A nanobody against carbon monoxide dehydrogenase subunit G, mutation by mutation

The target was carbon monoxide dehydrogenase subunit G, with this sequence: MNLESPKVAVDKSAEDTFNFLSDVKNFEKLMPENISKFEVLDTDKFLFALKGMPEIVLKKKEATPNSKIVLGAAGGKLDFSLTADITEIEPNKSEVKLNFSGEFNAMMAMMIKGPINKFLETLATNMPASV

The starting binder was a nanobody of 118 residues: QWQLVESGGGLVQAGGSLRLSCTASGFTSRLLVTGWYRQTAGNEREWVAFITYGGKTKYADSVKGRFTISRDNAKNTVYLQMNSLKPEDTAVYYCAVLASLSTGEEHWGQGTPVTVSS

The site took in the target's helical residues Ala106, Met107, Met108, Met110, Met111 and Ile112, and its loop residues Met53, Pro54, Lys77, Leu78 and Asn105. Numbering runs sequentially along each chain and follows no antibody scheme. No experiment stands behind these structures or binding outcomes; all are computed predictions.

We will go through a ranked series of designs, each made from and compared with the best one so far, which I will call the incumbent. The first incumbent was the starting nanobody, which could not be placed on the target with confidence.

Introduced into this binder, Leu101Asp was a setback for predicted binding. The mutation put a short, charged side chain in place of a hydrophobic one in CDR3, the third binding loop. Neither version had a reliable pose, so no particular contact could be blamed.

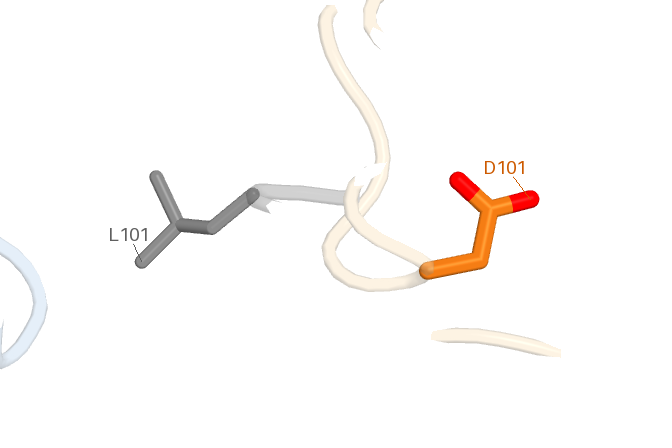
Leu101Asp, with the old binder laid onto the new pose and no target residue near enough to draw; close-ups show old side chains in gray, new ones in orange and target residues in blue. Throughout, dashed lines are the polar contacts of just the one model drawn; the text follows the consensus of the predictions, so the two can differ.

Against the target, the Val33Leu/Ser100Arg variant was predicted to perform worse than the incumbent. It lengthened a side chain in CDR1 and added a large, positive one in CDR3. The pose remained uncertain, and the two effects could not be separated.

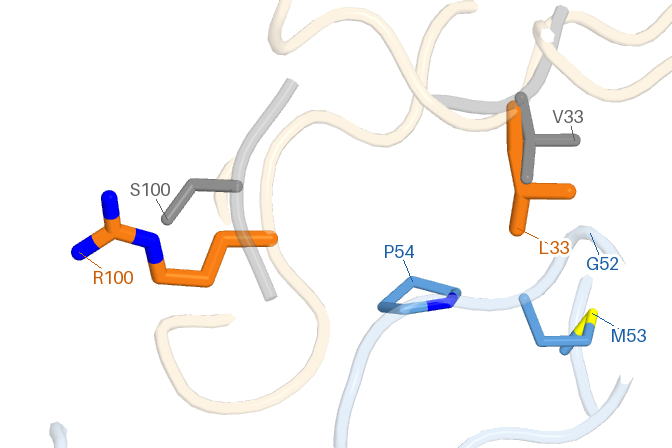
Val33Leu/Ser100Arg, with the old binder laid onto the new pose, near target Gly52, Met53 and Pro54.

The binder with Phe50Tyr was expected to bind less avidly than the incumbent. This design added only a hydroxyl to an aromatic ring in CDR2. Burying a hydroxyl without a partner can be costly, but with no trustworthy pose that was only a guess.

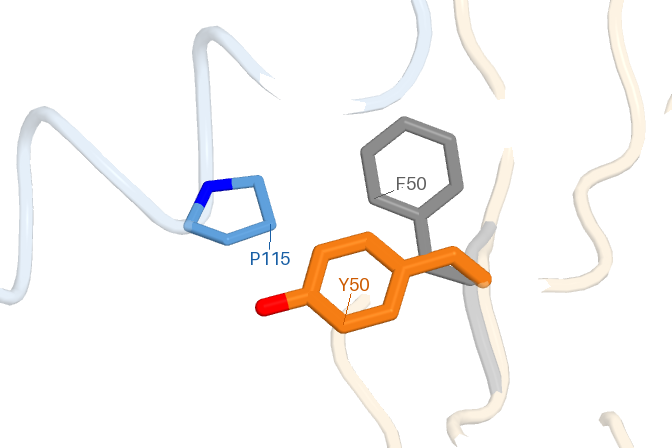
Phe50Tyr, with the old binder laid onto the new pose, near target Pro115.

Introduced together into CDR3, Leu101Tyr/Glu106Asp set predicted binding back. One mutation exchanged an aliphatic side chain for an aromatic one, and the other shortened an acid while keeping its charge. There were no dependable contacts to explain the result.

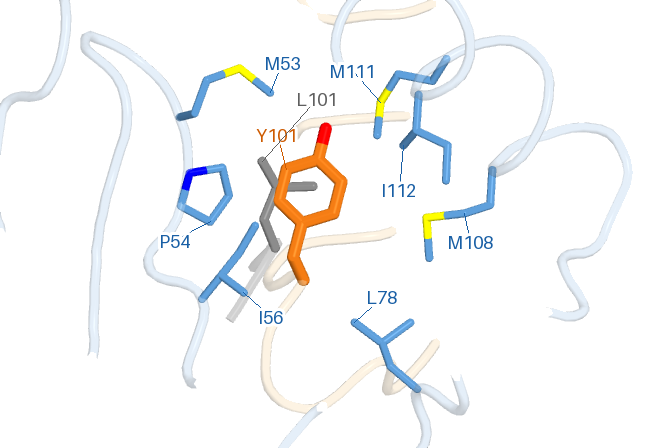
Leu101Tyr, with the old binder laid onto the new pose, among target residues including Pro54, Leu78, Met108 and Met111.

The Leu98Val/Gly104Leu variant performed worse than the incumbent in the predictions. It trimmed one CDR3 side chain and added bulk at a flexible glycine. Either could have altered the loop's shape, but this design had no settled position on the target either.

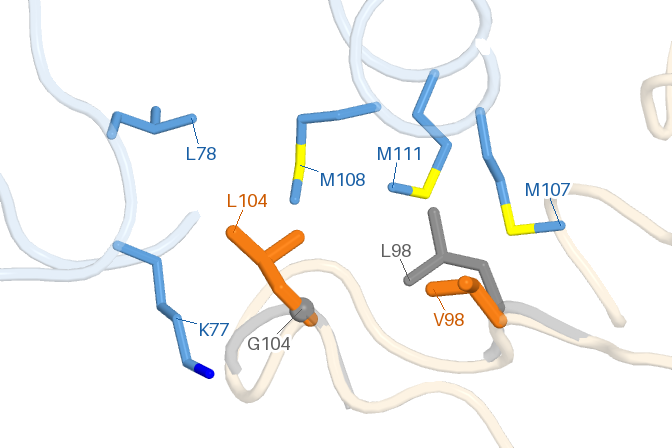
Leu98Val/Gly104Leu, with the old binder laid onto the new pose, near target Lys77, Leu78, Met107, Met108 and Met111.

With Leu98Phe, the binder was expected to hold the target less avidly than the incumbent. This time the CDR3 leucine gave way to a larger, rigid ring, and again the pose was too doubtful to interpret. The starting nanobody remained the incumbent.

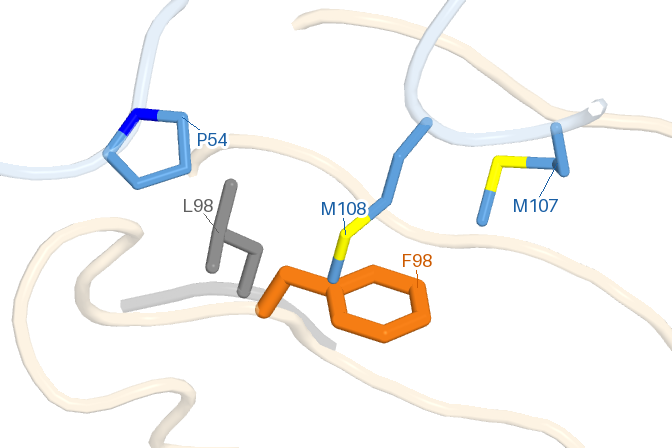
Leu98Phe, with the old binder laid onto the new pose, near target Pro54, Met107 and Met108.

Introduced into CDR3, Glu106Ile was a large improvement for predicted binding. The nanobody now had a credible pose, in which its Ile106 rested against target Asn105 and Met107. A branched hydrocarbon probably suited that methionine better than a carboxylate, which is costly to take out of water. This design became the incumbent.

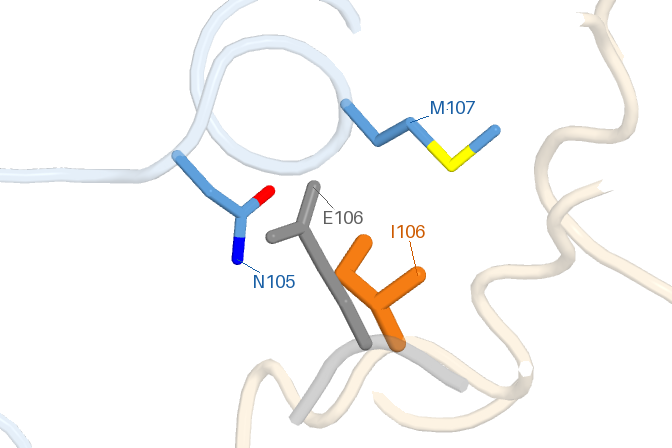
Glu106Ile, shown with target Asn105 and Met107.

Against the target, the Val97Ser variant was computed to perform far worse than the incumbent. Both valine and serine at this CDR3 position only grazed target Met107. Elsewhere, however, binder Trp47 lost its contact with target Ala106, and binder Ala96 lost target Met107. I would infer that the valine supported the shape of the binding surface in a way a small polar residue could not.

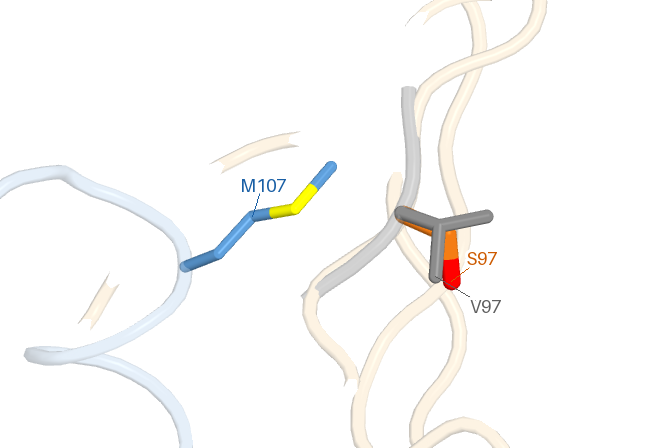
Val97Ser, shown with target Met107.

The binder with Phe50Leu/Ser100Asp was expected to bind more avidly than the incumbent. In CDR2, Leu50 lay against target Ala106, Met107 and Met110, just as the phenylalanine had. In CDR3, neither serine nor aspartate at position 100 made a lasting target contact, although nearby Ser102 gained one with target Pro54. Leucine may have fitted the helix more comfortably, or aspartate may have adjusted the loop, so neither could take the credit alone. Both were carried forward.

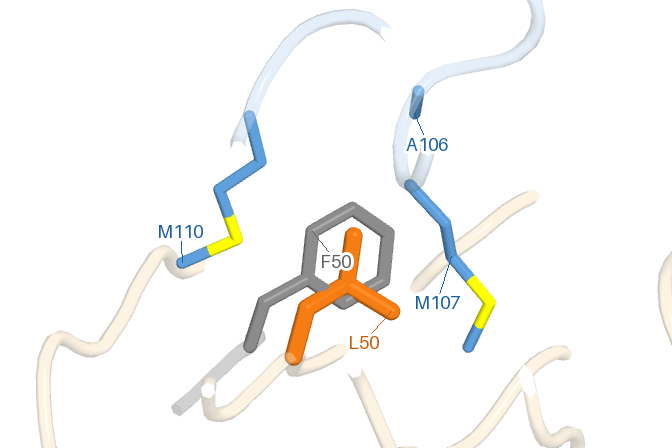
Phe50Leu, shown with target Ala106, Met107 and Met110.

Introduced into this new incumbent, Thr103Gly was a severe setback for predicted binding. The CDR3 threonine had only brushed target Lys77 and Leu78, yet with glycine the binder could no longer be placed reliably. Such light contacts hardly explained the loss; perhaps glycine left the loop too flexible.

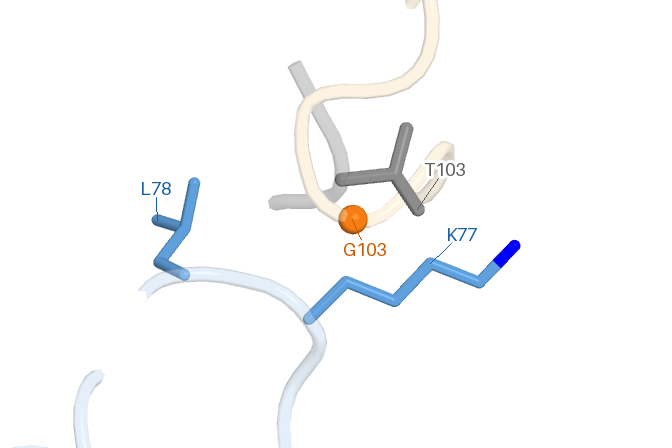
Thr103Gly, shown with target Lys77 and Leu78.

The Leu98Ser variant was predicted to perform far worse than the incumbent. Leu98 in CDR3 had nestled against target Met107 and Met108. Serine touched target Met107 and Met111 instead, and binder Leu101 also lost its hold on target Met108. That methionine thus lost both leucine partners, suggesting that a small hydroxyl side chain could not keep this hydrophobic cluster together.

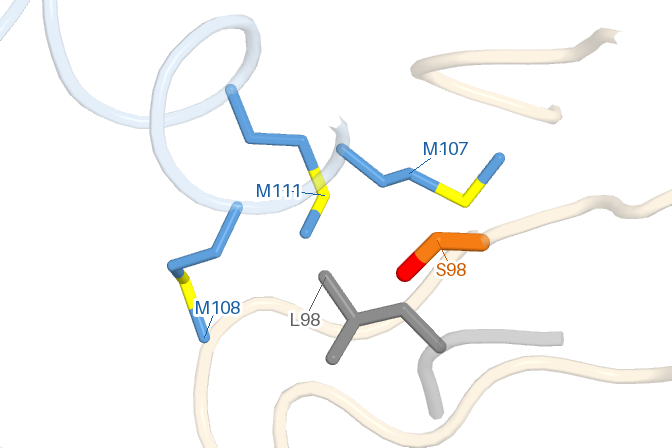
Leu98Ser, shown with target Met107, Met108 and Met111.

The binder with Thr34Met was expected to bind the target more avidly than the incumbent. This CDR1 position made only marginal contact with target Met107, before and after, so the contacts did not account for the gain. The longer, less polar side chain may have packed better within the nanobody itself. Met34 was kept, and this design became the incumbent.

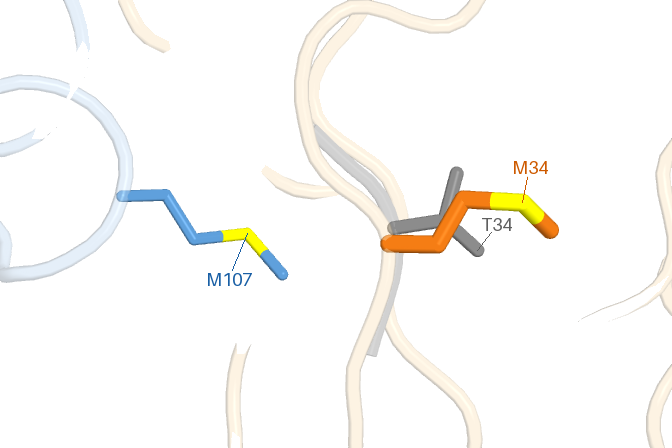
Thr34Met, shown with target Met107.

Introduced next door in CDR1, Val33Met was a setback for modelled binding. The valine had touched target Met107 and Met111; methionine kept both and reached target Met110 too, while binder Leu101 picked up target Met53. But Thr52 in the binder's CDR2 lost target Met110 and Met111. The longer side chain seemed to have crowded out a neighbour, so its extra reach came at a price.

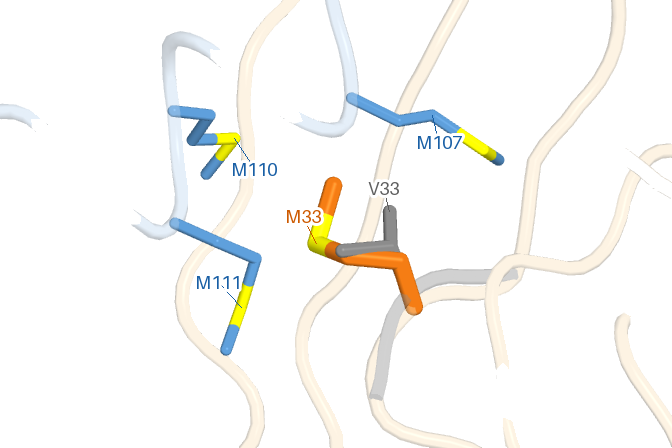
Val33Met, shown with target Met107, Met110 and Met111.

Against the target, the Leu50Phe/Gly104Trp variant was computed to fare far worse than the incumbent. The restored Phe50 met the same target residues as the leucine. In CDR3, Gly104 had made a backbone hydrogen bond to target Asn105, whereas tryptophan spread across target Pro54, Leu78, Met108 and Ile112.

The surroundings shifted as well. Binder Tyr37 gained a hydrogen bond to target Asn105, binder Leu101 exchanged target Met108 and Met111 for Ile112, and binder Thr52 lost target Met111. The bulky ring plausibly displaced Leu101 from its methionines, though the mutation at position 50 may have shared the blame.

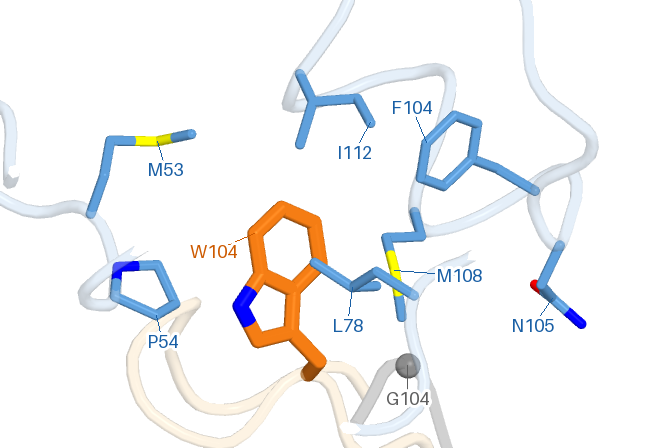
Gly104Trp, among target residues including Pro54, Leu78, Asn105, Met108 and Ile112.

The binder with Leu101Asp, now made from the current incumbent, was expected to bind far less avidly. This time there were contacts to read. The CDR3 leucine had sat against target Pro54, Met108 and Met111, and aspartate kept no stable contact at all. That nonpolar patch presumably offered a charge nothing to replace the water around it.

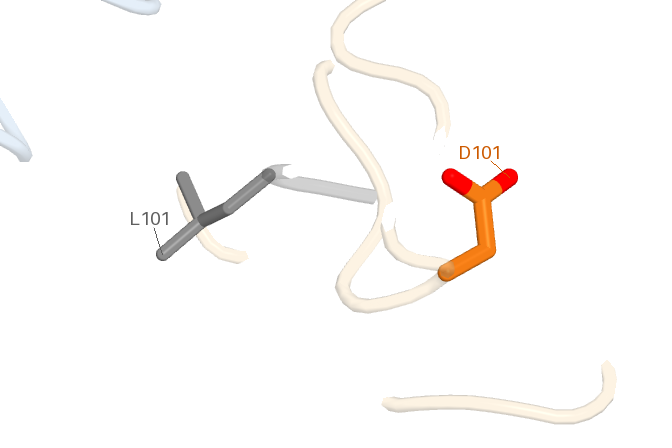
Leu101Asp, with the old binder laid onto the new pose and no target residue close enough to draw.

Introduced as a pair, Val33Ala/Ile106Glu was a setback for predicted binding. In CDR1, Ala33 still reached target Met107 and Met111. In CDR3, Glu106 kept target Asn105 but lost Met107, and binder Ala96 lost that methionine too. This agreed with the earlier preference for isoleucine over glutamate, although the alanine's own effect was not isolated.

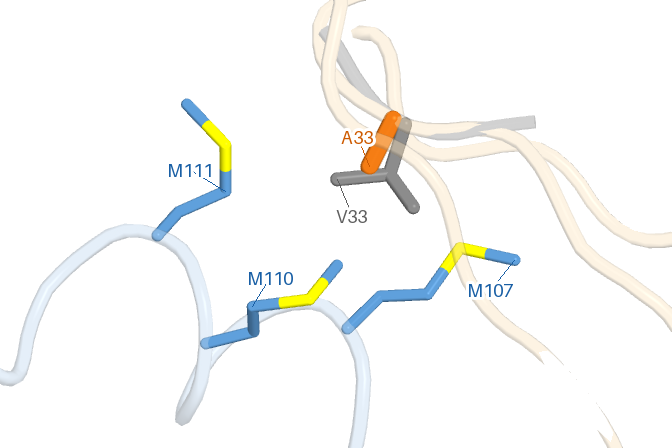
Val33Ala, shown with target Met107, Met110 and Met111.

The Leu101Asn variant was predicted to perform far worse than the incumbent. Where leucine had engaged target Pro54, Met108 and Met111, asparagine left the binder without a dependable pose. Asparagine is uncharged and close to leucine in size, so the trouble with aspartate probably went beyond charge to the loss of nonpolar surface.

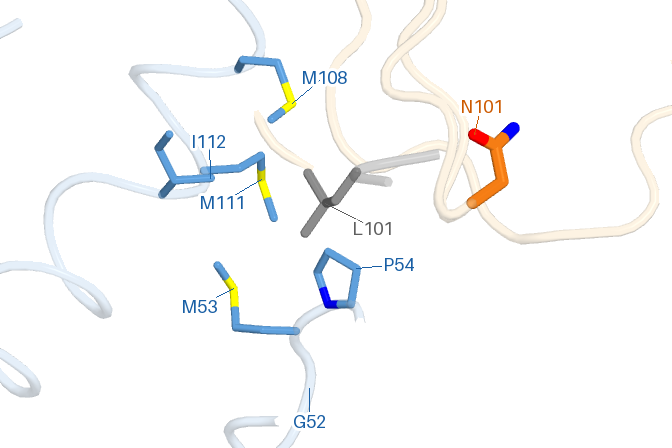
Leu101Asn, with the variant laid onto the earlier design's pose, among target residues including Pro54, Met108 and Met111.

The binder with Lys58Asn was expected to bind about as avidly as the incumbent. Both side chains at this CDR2 position leaned on target Met110, and binder Tyr37 gained a contact with target Met107. The lysine's charge and length appeared to matter little here. The mutation was not carried forward.

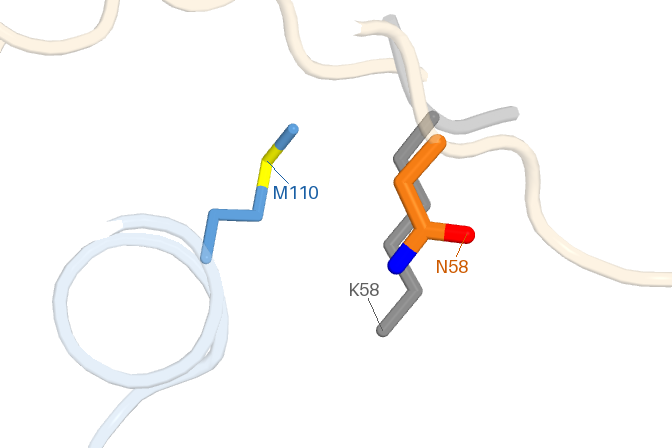
Lys58Asn, shown with target Met110.

The best design of the series therefore carried Thr34Met/Phe50Leu/Ser100Asp/Glu106Ile. It ranked far above the start in predicted binding, and its interface was modelled with confidence. This was its sequence: QWQLVESGGGLVQAGGSLRLSCTASGFTSRLLVMGWYRQTAGNEREWVALITYGGKTKYADSVKGRFTISRDNAKNTVYLQMNSLKPEDTAVYYCAVLADLSTGEIHWGQGTPVTVSS

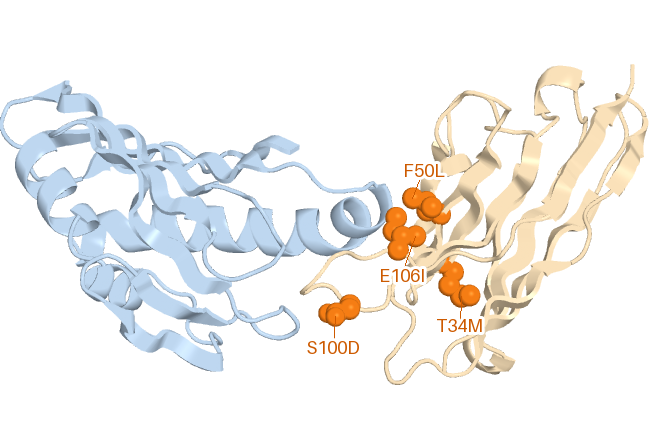
The whole final complex, with the target in pale blue, the binder in pale orange and the side chains that differ from the start as orange spheres.

So what did this target want from a binder? The predictions favored moderately sized aliphatic side chains around its methionine-rich helical surface. In the binder's CDR3, that meant Leu98 on target Met107 and Met108, Leu101 on target Pro54, Met108 and Met111, and Ile106 on target Asn105 and Met107. From the other loops, a compact Val33 covered target Met107 and Met111, while Leu50, favored in company with Asp100, covered target Ala106, Met107 and Met110. Binder Leu32, Trp47, Thr52, Ala96 and Ser102 filled out the interface, along with position 58, which accepted lysine or asparagine.

The predictions also favored binder Met34, Val97 and Thr103, despite their light contacts when tested, and the best design kept Gly104 with its backbone hydrogen bond to target Asn105. They argued against small polar residues at binder positions 97, 98 and 101, an acid at 101 or 106, and glycine at 103. They also discouraged extra bulk at 33 and, with less certainty because those mutations came only in pairs, at 104.